Mutational analysis of a minibinder against phosphoglycerate mutase

The binder covered a surface of the 2,3-diphosphoglycerate-dependent phosphoglycerate mutase from Lentilactobacillus that is formed mainly by helices and loops, with aromatic and aliphatic side chains lying among charged ones. All structures and outcomes described here were computed by a structure prediction model, not measured, and real binding may differ.

Target sequence: MKLYVARHGQTDYNRQKKFYGAADVPLNETGLADANRLAVKYQGLPLDLIAISDLKRARQTARLIIKQHSNSRLQQFEQLEELHFGAWEGLDADEIQQKYPLDWQRWLEDPFGVPPTNGENFQDFRVRVLSALEKILVGSASNDEVLVIAHLGVLRVINQFFFPETAFWQPKFVAGTYSVYEVDGNGGCVGVKYEV

Starting sequence of the 78-residue binder: MDEELKELFAEDIEELKKRYPDITMENIMDVIKEFVEYYKEKYGDDFDLDDLDDEDDEEYREFRKKGMGRGLAYFMWF

Predicted complex (target, then binder):
Amino acid sequence: MKLYVARHGQTDYNRQKKFYGAADVPLNETGLADANRLAVKYQGLPLDLIAISDLKRARQTARLIIKQHSNSRLQQFEQLEELHFGAWEGLDADEIQQKYPLDWQRWLEDPFGVPPTNGENFQDFRVRVLSALEKILVGSASNDEVLVIAHLGVLRVINQFFFPETAFWQPKFVAGTYSVYEVDGNGGCVGVKYEV
Amino acid sequence: MDEELKELFAEDIEELKKRYPDITMENIMDVIKEFVEYYKEKYGDDFDLDDLDDEDDEEYREFRKKGMGRGLAYFMWF
């Protein structure tokens, strides 16, 4: 099967360097243009499943693709939400350091072991994302074309599932592009193409 | 510009490599560029790369360390 993954379009929190995960921030004008560029790439490409994060920015990114693929299955996953940043949501790094200086410092020293203030533990985040991925892979036929639209952290967890030796910050998953994994009958990756 | 940035942030690069052994030279340059872009956007035309060149000032070093942490956070999650 082919597993396509795409990041949601830009939001104003990206521009403002504000942390957000659960905060239901919409696409900005650049983000709507990102979504349109992505939709053009899927015009005339068959999709058996469109799997999306339930957050507004992912739903907005998928909107035209869903409309172009009215016969495709559509599934929304709460498990594909970005990592929840808790008390840091809506704050930039300066504001976090001022309000939560000890938690900020601990997180910078161990971002995978220390959660954001009142936020989600990274391992719990990883487990829920991989649970959604397993449902998608088990529910798909060997020749299915599947599109996942979600968030940077989610796509990086999926990438590490296929390539465990890759650092979390790789690849970049640029908005307005997609990446594609060729997945074999055992759930392993036999080919990948990034940022198409 | 990249050689200038590598020289200016040489100590910060070594510190990041200790925490993140999988960091490549390409990734480090992306982190440095995110840091510079973040501060240019925040401080506008008042931000000057020459202000990063004062290695004897503890306040300046703390400013750089704080800024590199922001750059990394942005690079990882944005």

The binder's third helix and terminal residue initially lay against target residues including Phe19, Phe85, Trp107 and Arg156, while its Tyr20, Ile23 and Asn27 met target Trp169. Each mutant was made from, and compared with, the best design so far, and its mutations were carried forward only where stated.

(1) F75E was computed to be unfavorable. Phe75, in the binder's third helix, had rested against target Trp169 and hydrogen-bonded through its backbone to target Arg156. The mutant could not be placed reliably. Exchanging an aromatic ring for a carboxylate beside a tryptophan may have removed packing that mattered in the starting sequence.

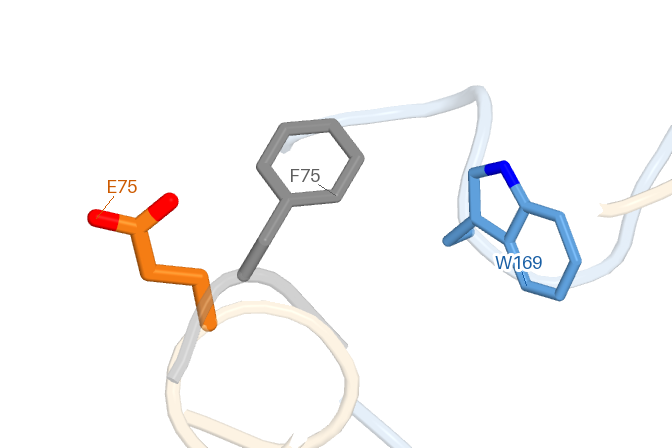
F75E beside target Trp169, with the old side chain in gray, the new one in orange and the target residue in blue. Here and below, any dashes link polar atoms that lie close in one sampled model; the description keeps to bonds found in a majority of the models.

(2) Together, R19K, I23Q and F78L were computed to be unfavorable. The binder's loop residue Ile23 had contacted target Trp169, and its terminal Phe78 had lain against target Lys17, Lys18 and Phe19, whereas its Arg19 was peripheral. No dependable binding mode emerged. Reduced hydrophobic contact at position 23 or 78 was a plausible cause, but the mutations could not be separated.

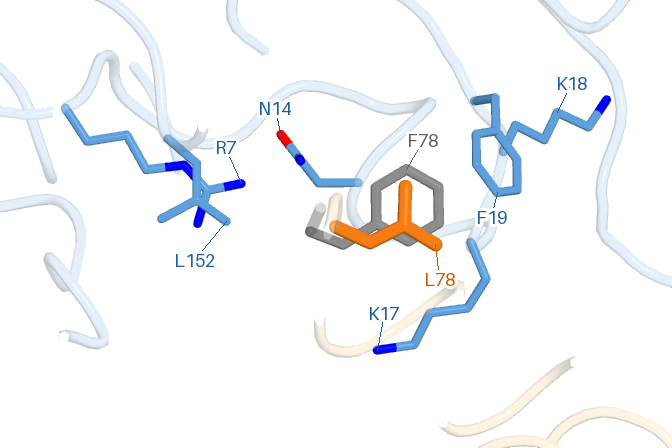
F78L with target Arg7, Lys17, Lys18 and Phe19.

(3) The mutant carrying G69Y and W77L was computed to be strongly unfavorable. Trp77, in the third helix, had occupied a pocket whose lining included target Leu83, Phe85, Trp107 and Phe168, while binder Gly69 only grazed target Leu108. The mutant's position was uncertain. Leucine probably underfilled the pocket, although the added tyrosine may also have caused crowding.

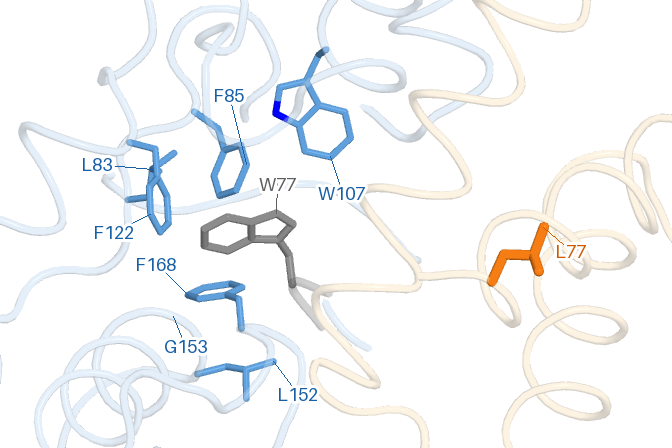
W77L overlaid on the earlier design's pose, among target Leu83, Phe85, Trp107 and Phe168.

(4) A strongly unfavorable effect was computed for R19M, D22S and M76P. Binder Arg19 and Asp22 had been marginal to the interface, but Met76 had contacted target Pro111 and Phe112 and formed a backbone hydrogen bond to target Arg156. Proline lacks an amide hydrogen and may have distorted the third helix, though no reliable complex was available to confirm this.

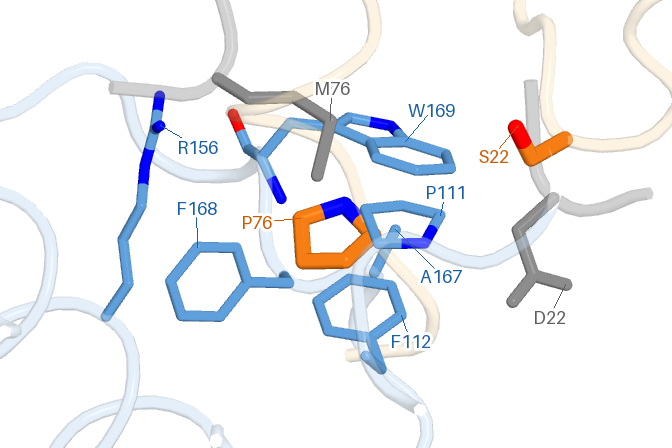
M76P and D22S overlaid on the earlier design's pose, near target Pro111, Phe112, Arg156 and Ala167.

(5) The combination of N27Q, E55N and F75E was computed to be favorable, and all three were carried forward. In the second helix, Asn27 had hydrogen-bonded to target Trp169 and Gln170; the longer Gln27 lay against Trp169 and bonded to it, including its backbone. Binder Glu75 kept the backbone bond to target Arg156 but lost the Trp169 packing, and position 55 made no persistent contact. Since F75E alone had been unfavorable, its partners presumably compensated, with Gln27 the likelier contributor.

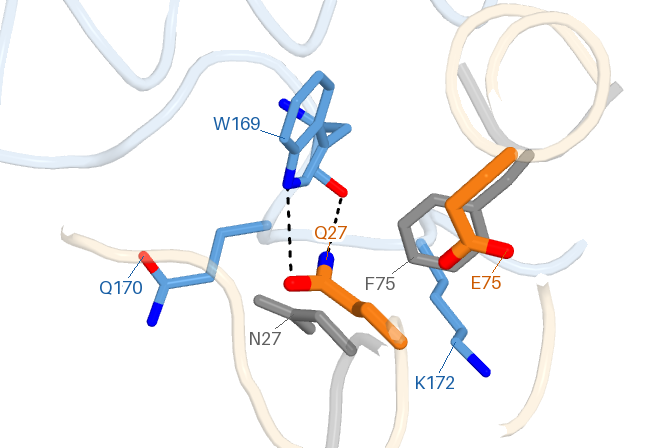
N27Q and F75E with target Trp169, Gln170 and Lys172.

(6) Y38H, in the second helix, was computed to be unfavorable. Tyrosine and histidine both only brushed target Asp94, so local contacts did not explain the result. The cost may have been indirect, as binder Ile23 left target Trp169 and binder Glu75 lost its backbone bond to target Arg156.

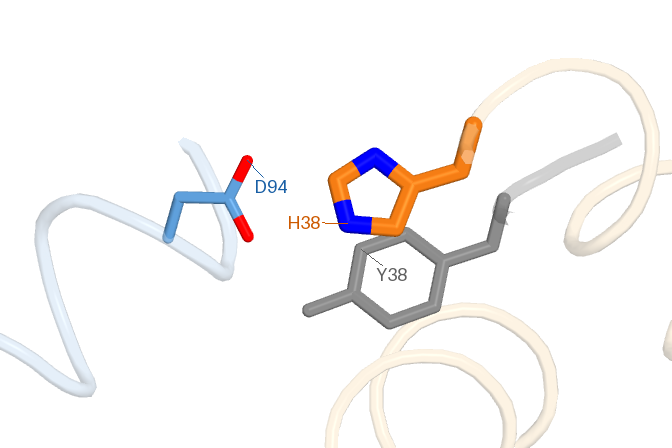
Y38H beside target Asp94.

(7) For the loop mutations Y20F and D22M, the computed effect was unfavorable. Phe20 preserved the tyrosine's contact with target Trp169, but Met22 scarcely reached target Ala167, against which Asp22 had rested. Binder Phe78 also traded contacts with target Asn14 and Lys17 for target Tyr20 and Phe85, suggesting that the disturbance spread beyond the loop.

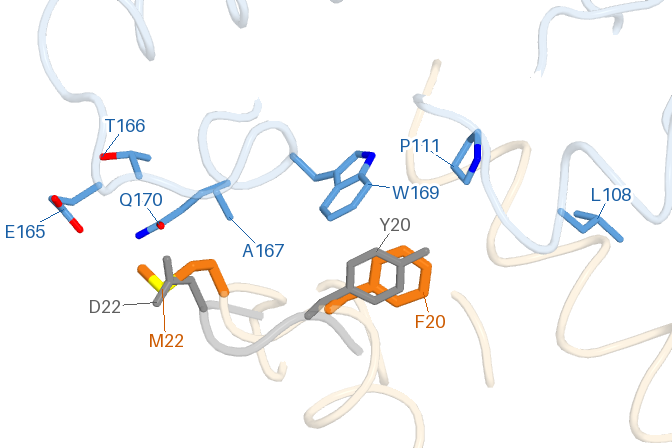
D22M and Y20F near target Glu165, Ala167 and Trp169.

(8) I23L and T24S, in the same loop, were computed to be favorable and were retained. Leu23 met target Trp169 as isoleucine had, and Ser24, like threonine, hardly touched target Gln170. Any benefit may have come from adjustments elsewhere: binder Arg19 and Arg70 gained salt bridges to target Glu109 and Asp94, respectively, and binder Trp77 reached Trp169, although other contacts were lost.

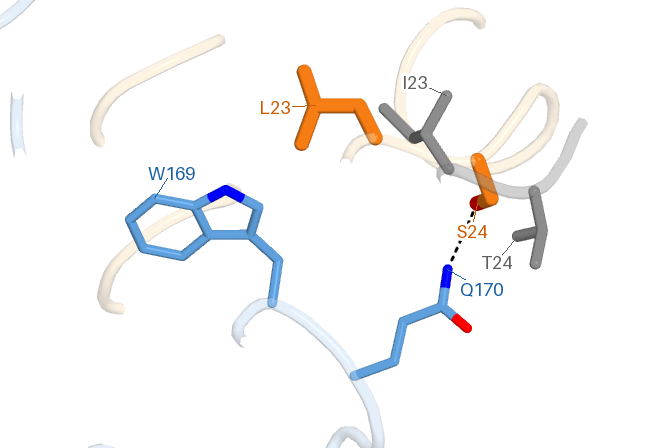
I23L and T24S beside target Trp169 and Gln170.

(9) Combining S24L, Q27Y and R70M was computed to be strongly unfavorable. Binder Gln27 had bonded to the backbone of target Trp169, and binder Arg70 had paired with target Asp94, while position 24 was peripheral. The model found no convincing arrangement for the mutant. Methionine cannot form a salt bridge and tyrosine may not reproduce glutamine's bonding geometry, so either could have contributed.

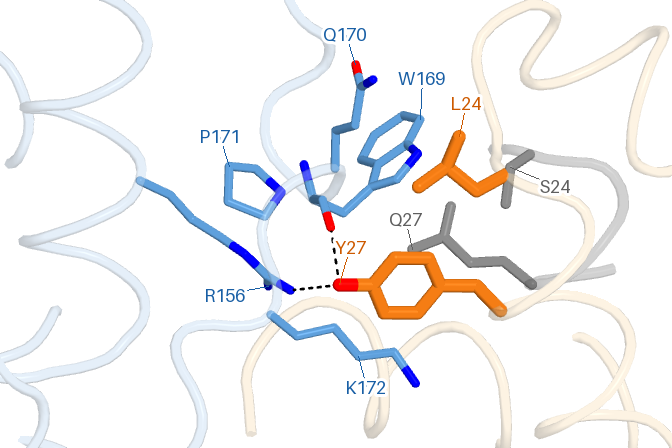
Q27Y and S24L near target Trp169, Gln170 and Lys172.

(10) Y38H, E75L and W77H were jointly computed to be strongly unfavorable. Positions 38 and 75 remained marginal, but His77 contacted target Phe19 and Phe85 and gave up the tryptophan's reach to target Glu82, Leu83, Trp107, Gly153 and Trp169. The smaller, more polar ring probably suited the pocket poorly, though Y38H had also been unfavorable alone.

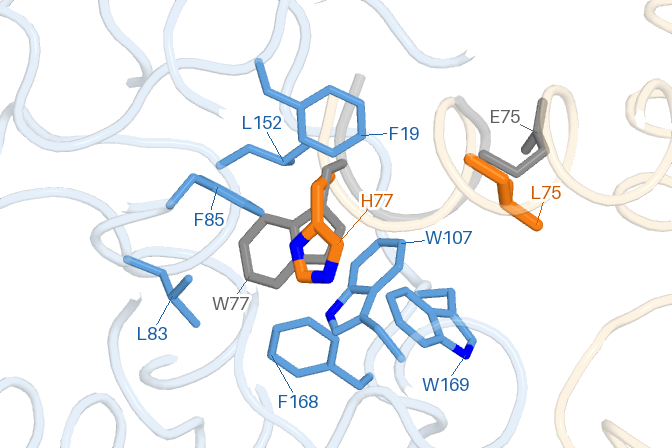
W77H and E75L with target Phe19, Phe85, Trp107 and Trp169.

(11) With Y38G and M76P, the computed outcome was strongly unfavorable. Binder Tyr38 had only skimmed target Asp94, whereas Met76 had engaged target Pro111, Trp169 and Arg156. As with the earlier proline mutant, no trustworthy complex resulted. This recurrence implicated Pro76, although glycine could also have destabilized the second helix.

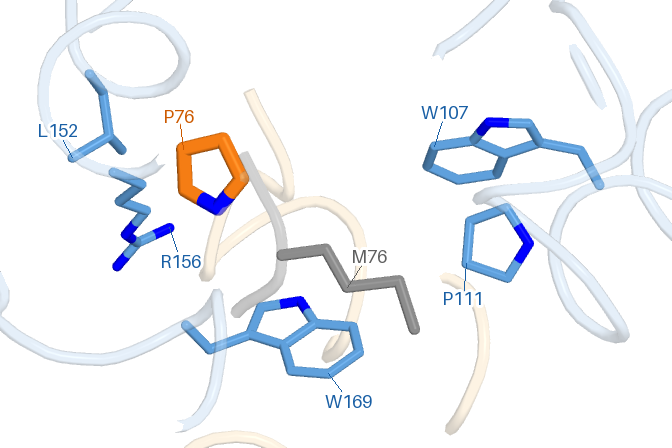
M76P among target Pro111, Arg156 and Trp169.

(12) The R19H, Y74V and W77I mutant was computed to be strongly unfavorable. His19 lost the arginine's salt bridge to target Glu109, while Val74 maintained contact with target Lys17. Ile77 touched target Phe19, Phe85 and Trp107 but, unlike tryptophan, missed Glu82, Leu83, Gly153 and Trp169. Hydrophobicity without sufficient size seemed inadequate here, although this mutation was not isolated.

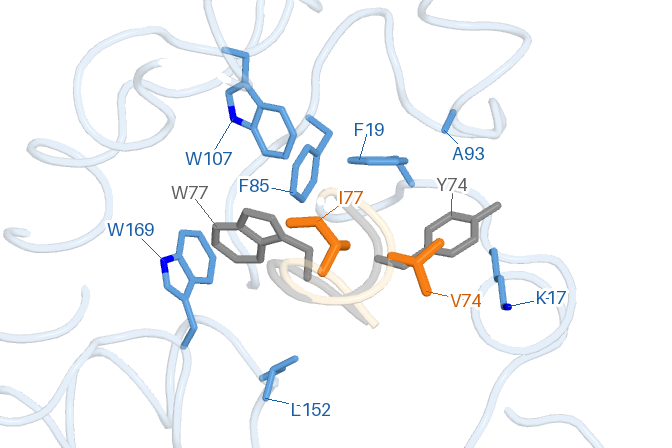
W77I and Y74V with target Lys17, Phe19, Phe85 and Trp107.

(13) Q27F, R70N and A73I gave a strongly unfavorable computed result. Phe27 lay against target Trp169 without the glutamine's hydrogen bond. Asn70 replaced the salt bridge to target Asp94 with hydrogen bonds to target Asp94, Gln97 and Trp104, and Ile73 extended beyond target Trp104 and Trp107 to Leu108. The binder shifted, perhaps to accommodate the added bulk, and its Arg19 lost the salt bridge to target Glu109.

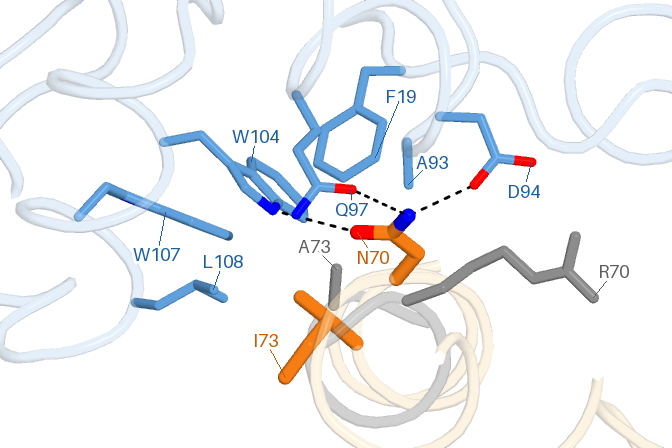
R70N and A73I facing target Asp94, Gln97, Trp104, Trp107 and Leu108.

(14) On its own, F78Y was computed to be unfavorable. Tyr78 contacted target Asn14 and Lys17 and hydrogen-bonded to the backbone of target Lys18, but lacked the phenylalanine's packing with Lys18 and Phe19 and its backbone bond to target Arg7. Satisfying the new hydroxyl may have drawn the ring out of its nonpolar setting.

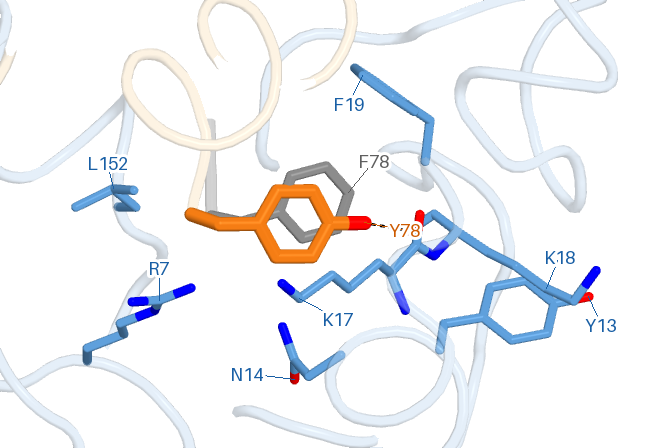
F78Y with target Arg7, Asn14, Lys17, Lys18 and Phe19.

(15) On its own, D30N was computed to be favorable, and it joined the best design so far. Asp30, in the second helix, had by then only a glancing contact with target Lys172, and Asn30 had no lasting partner. The contacts therefore did not explain why removing this charge helped.

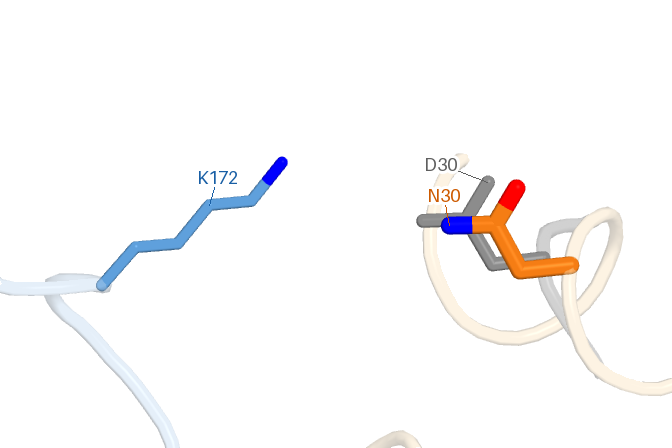
D30N near target Lys172.

(16) An unfavorable effect was computed for Q27N, K66N and F78M. The shorter Asn27 kept the bond to the backbone of target Trp169 but lost that to target Gln170. Asn66 added a hydrogen bond to target Gln97, and Met78 preserved contact with target Lys17, Lys18 and Phe19. Shorter reach at position 27, greater flexibility at 78 or the lost pairing of binder Arg70 with target Asp94 could each have been responsible.

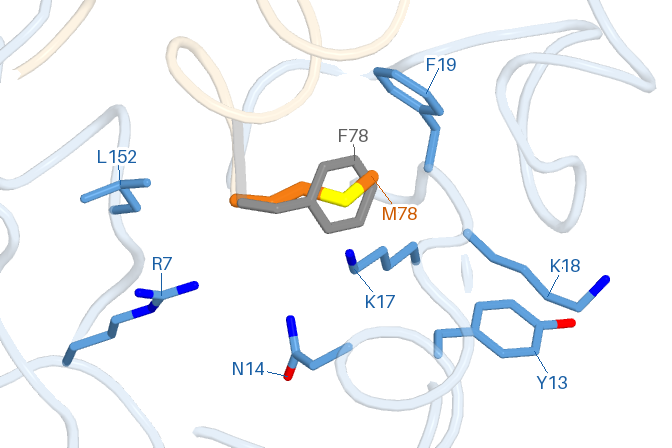
F78M with target Arg7, Lys17, Lys18 and Phe19.

(17) Introduced together, Y38M, R70M and L72F were computed to be unfavorable. Met38 had no stable contact, and Met70 lay against target Ala93 and Asp94 without the arginine's salt bridge. Phe72 engaged target Leu108 and Trp169, where leucine had only grazed Leu108. This gain may have come at a price, since binder Met76 left target Pro111 and binder Trp77 left target Gly153.

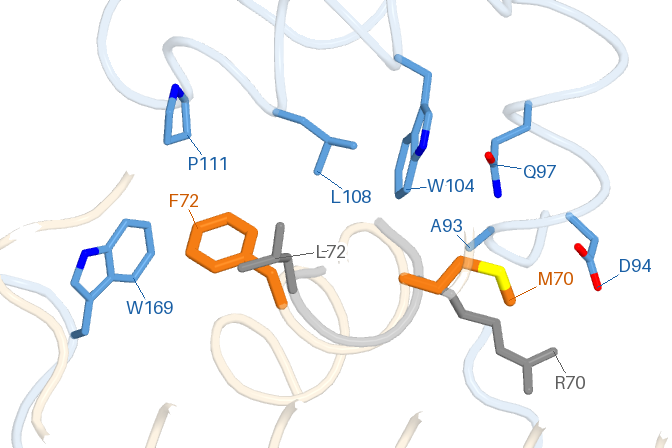
R70M and L72F near target Ala93, Asp94, Leu108 and Trp169.

(18) Pairing Y20N with F78I was computed to be strongly unfavorable. Binder Tyr20 had rested on target Leu108 and bonded to its backbone; Asn20 instead touched target Trp169. Ile78 bonded through its backbone to target Arg7 and kept contact with target Lys17, but lost Lys18 and Phe19. Removing aromatic rings at both sites probably reduced the fit.

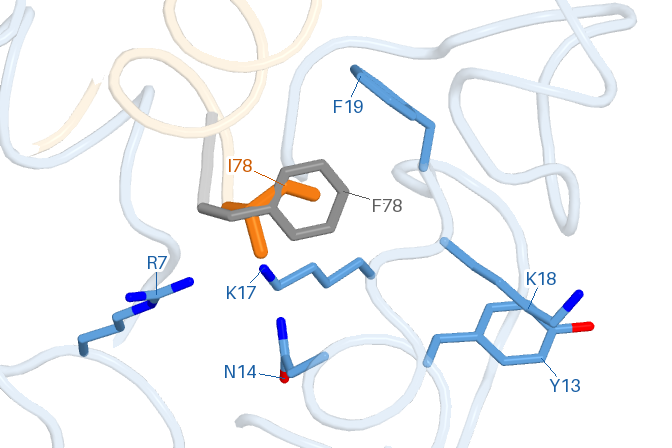
F78I beside target Arg7, Lys17, Lys18 and Phe19.

The best design overall was mutant 15, which carried I23L, T24S, N27Q, D30N, E55N and F75E. It was computed to be far more favorable than the starting design, and its interface was predicted with confidence.

Final sequence: MDEELKELFAEDIEELKKRYPDLSMEQIMNVIKEFVEYYKEKYGDDFDLDDLDDNDDEEYREFRKKGMGRGLAYEMWF

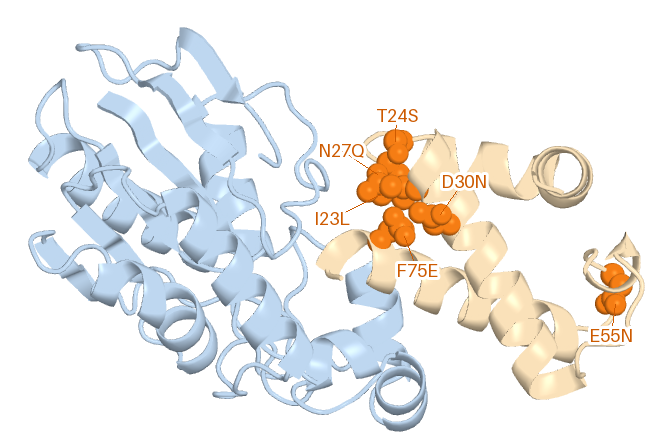
The final complex, with the target in pale blue, the binder in pale orange and the side chains that differ from the start as orange spheres.

The predictions favored a binder anchored by its last three residues: Met76 against target Pro111 and Trp169, with its backbone bonded to target Arg156; a large aromatic Trp77 in the pocket around target Phe85 and Trp107; and a nonpolar Phe78 ring against target Lys17, Lys18 and Phe19. Around target Trp169 and Gln170, they favored an aliphatic residue at binder position 23 and a hydrogen-bonding glutamine at 27. Binder Arg70 opposite target Asp94, a small Ala73, tyrosines at 20 and 38 and a neutral Asn30 completed the preferred pattern.

The changes that the predictions disfavored were smaller residues at binder position 77, proline at 76, aromatic residues at 27, loss of charge at 70 and every replacement tried for Phe78, even tyrosine. Most of these preferences were inferred from mutants with several changes, so they remained less certain than those that a single mutation isolated.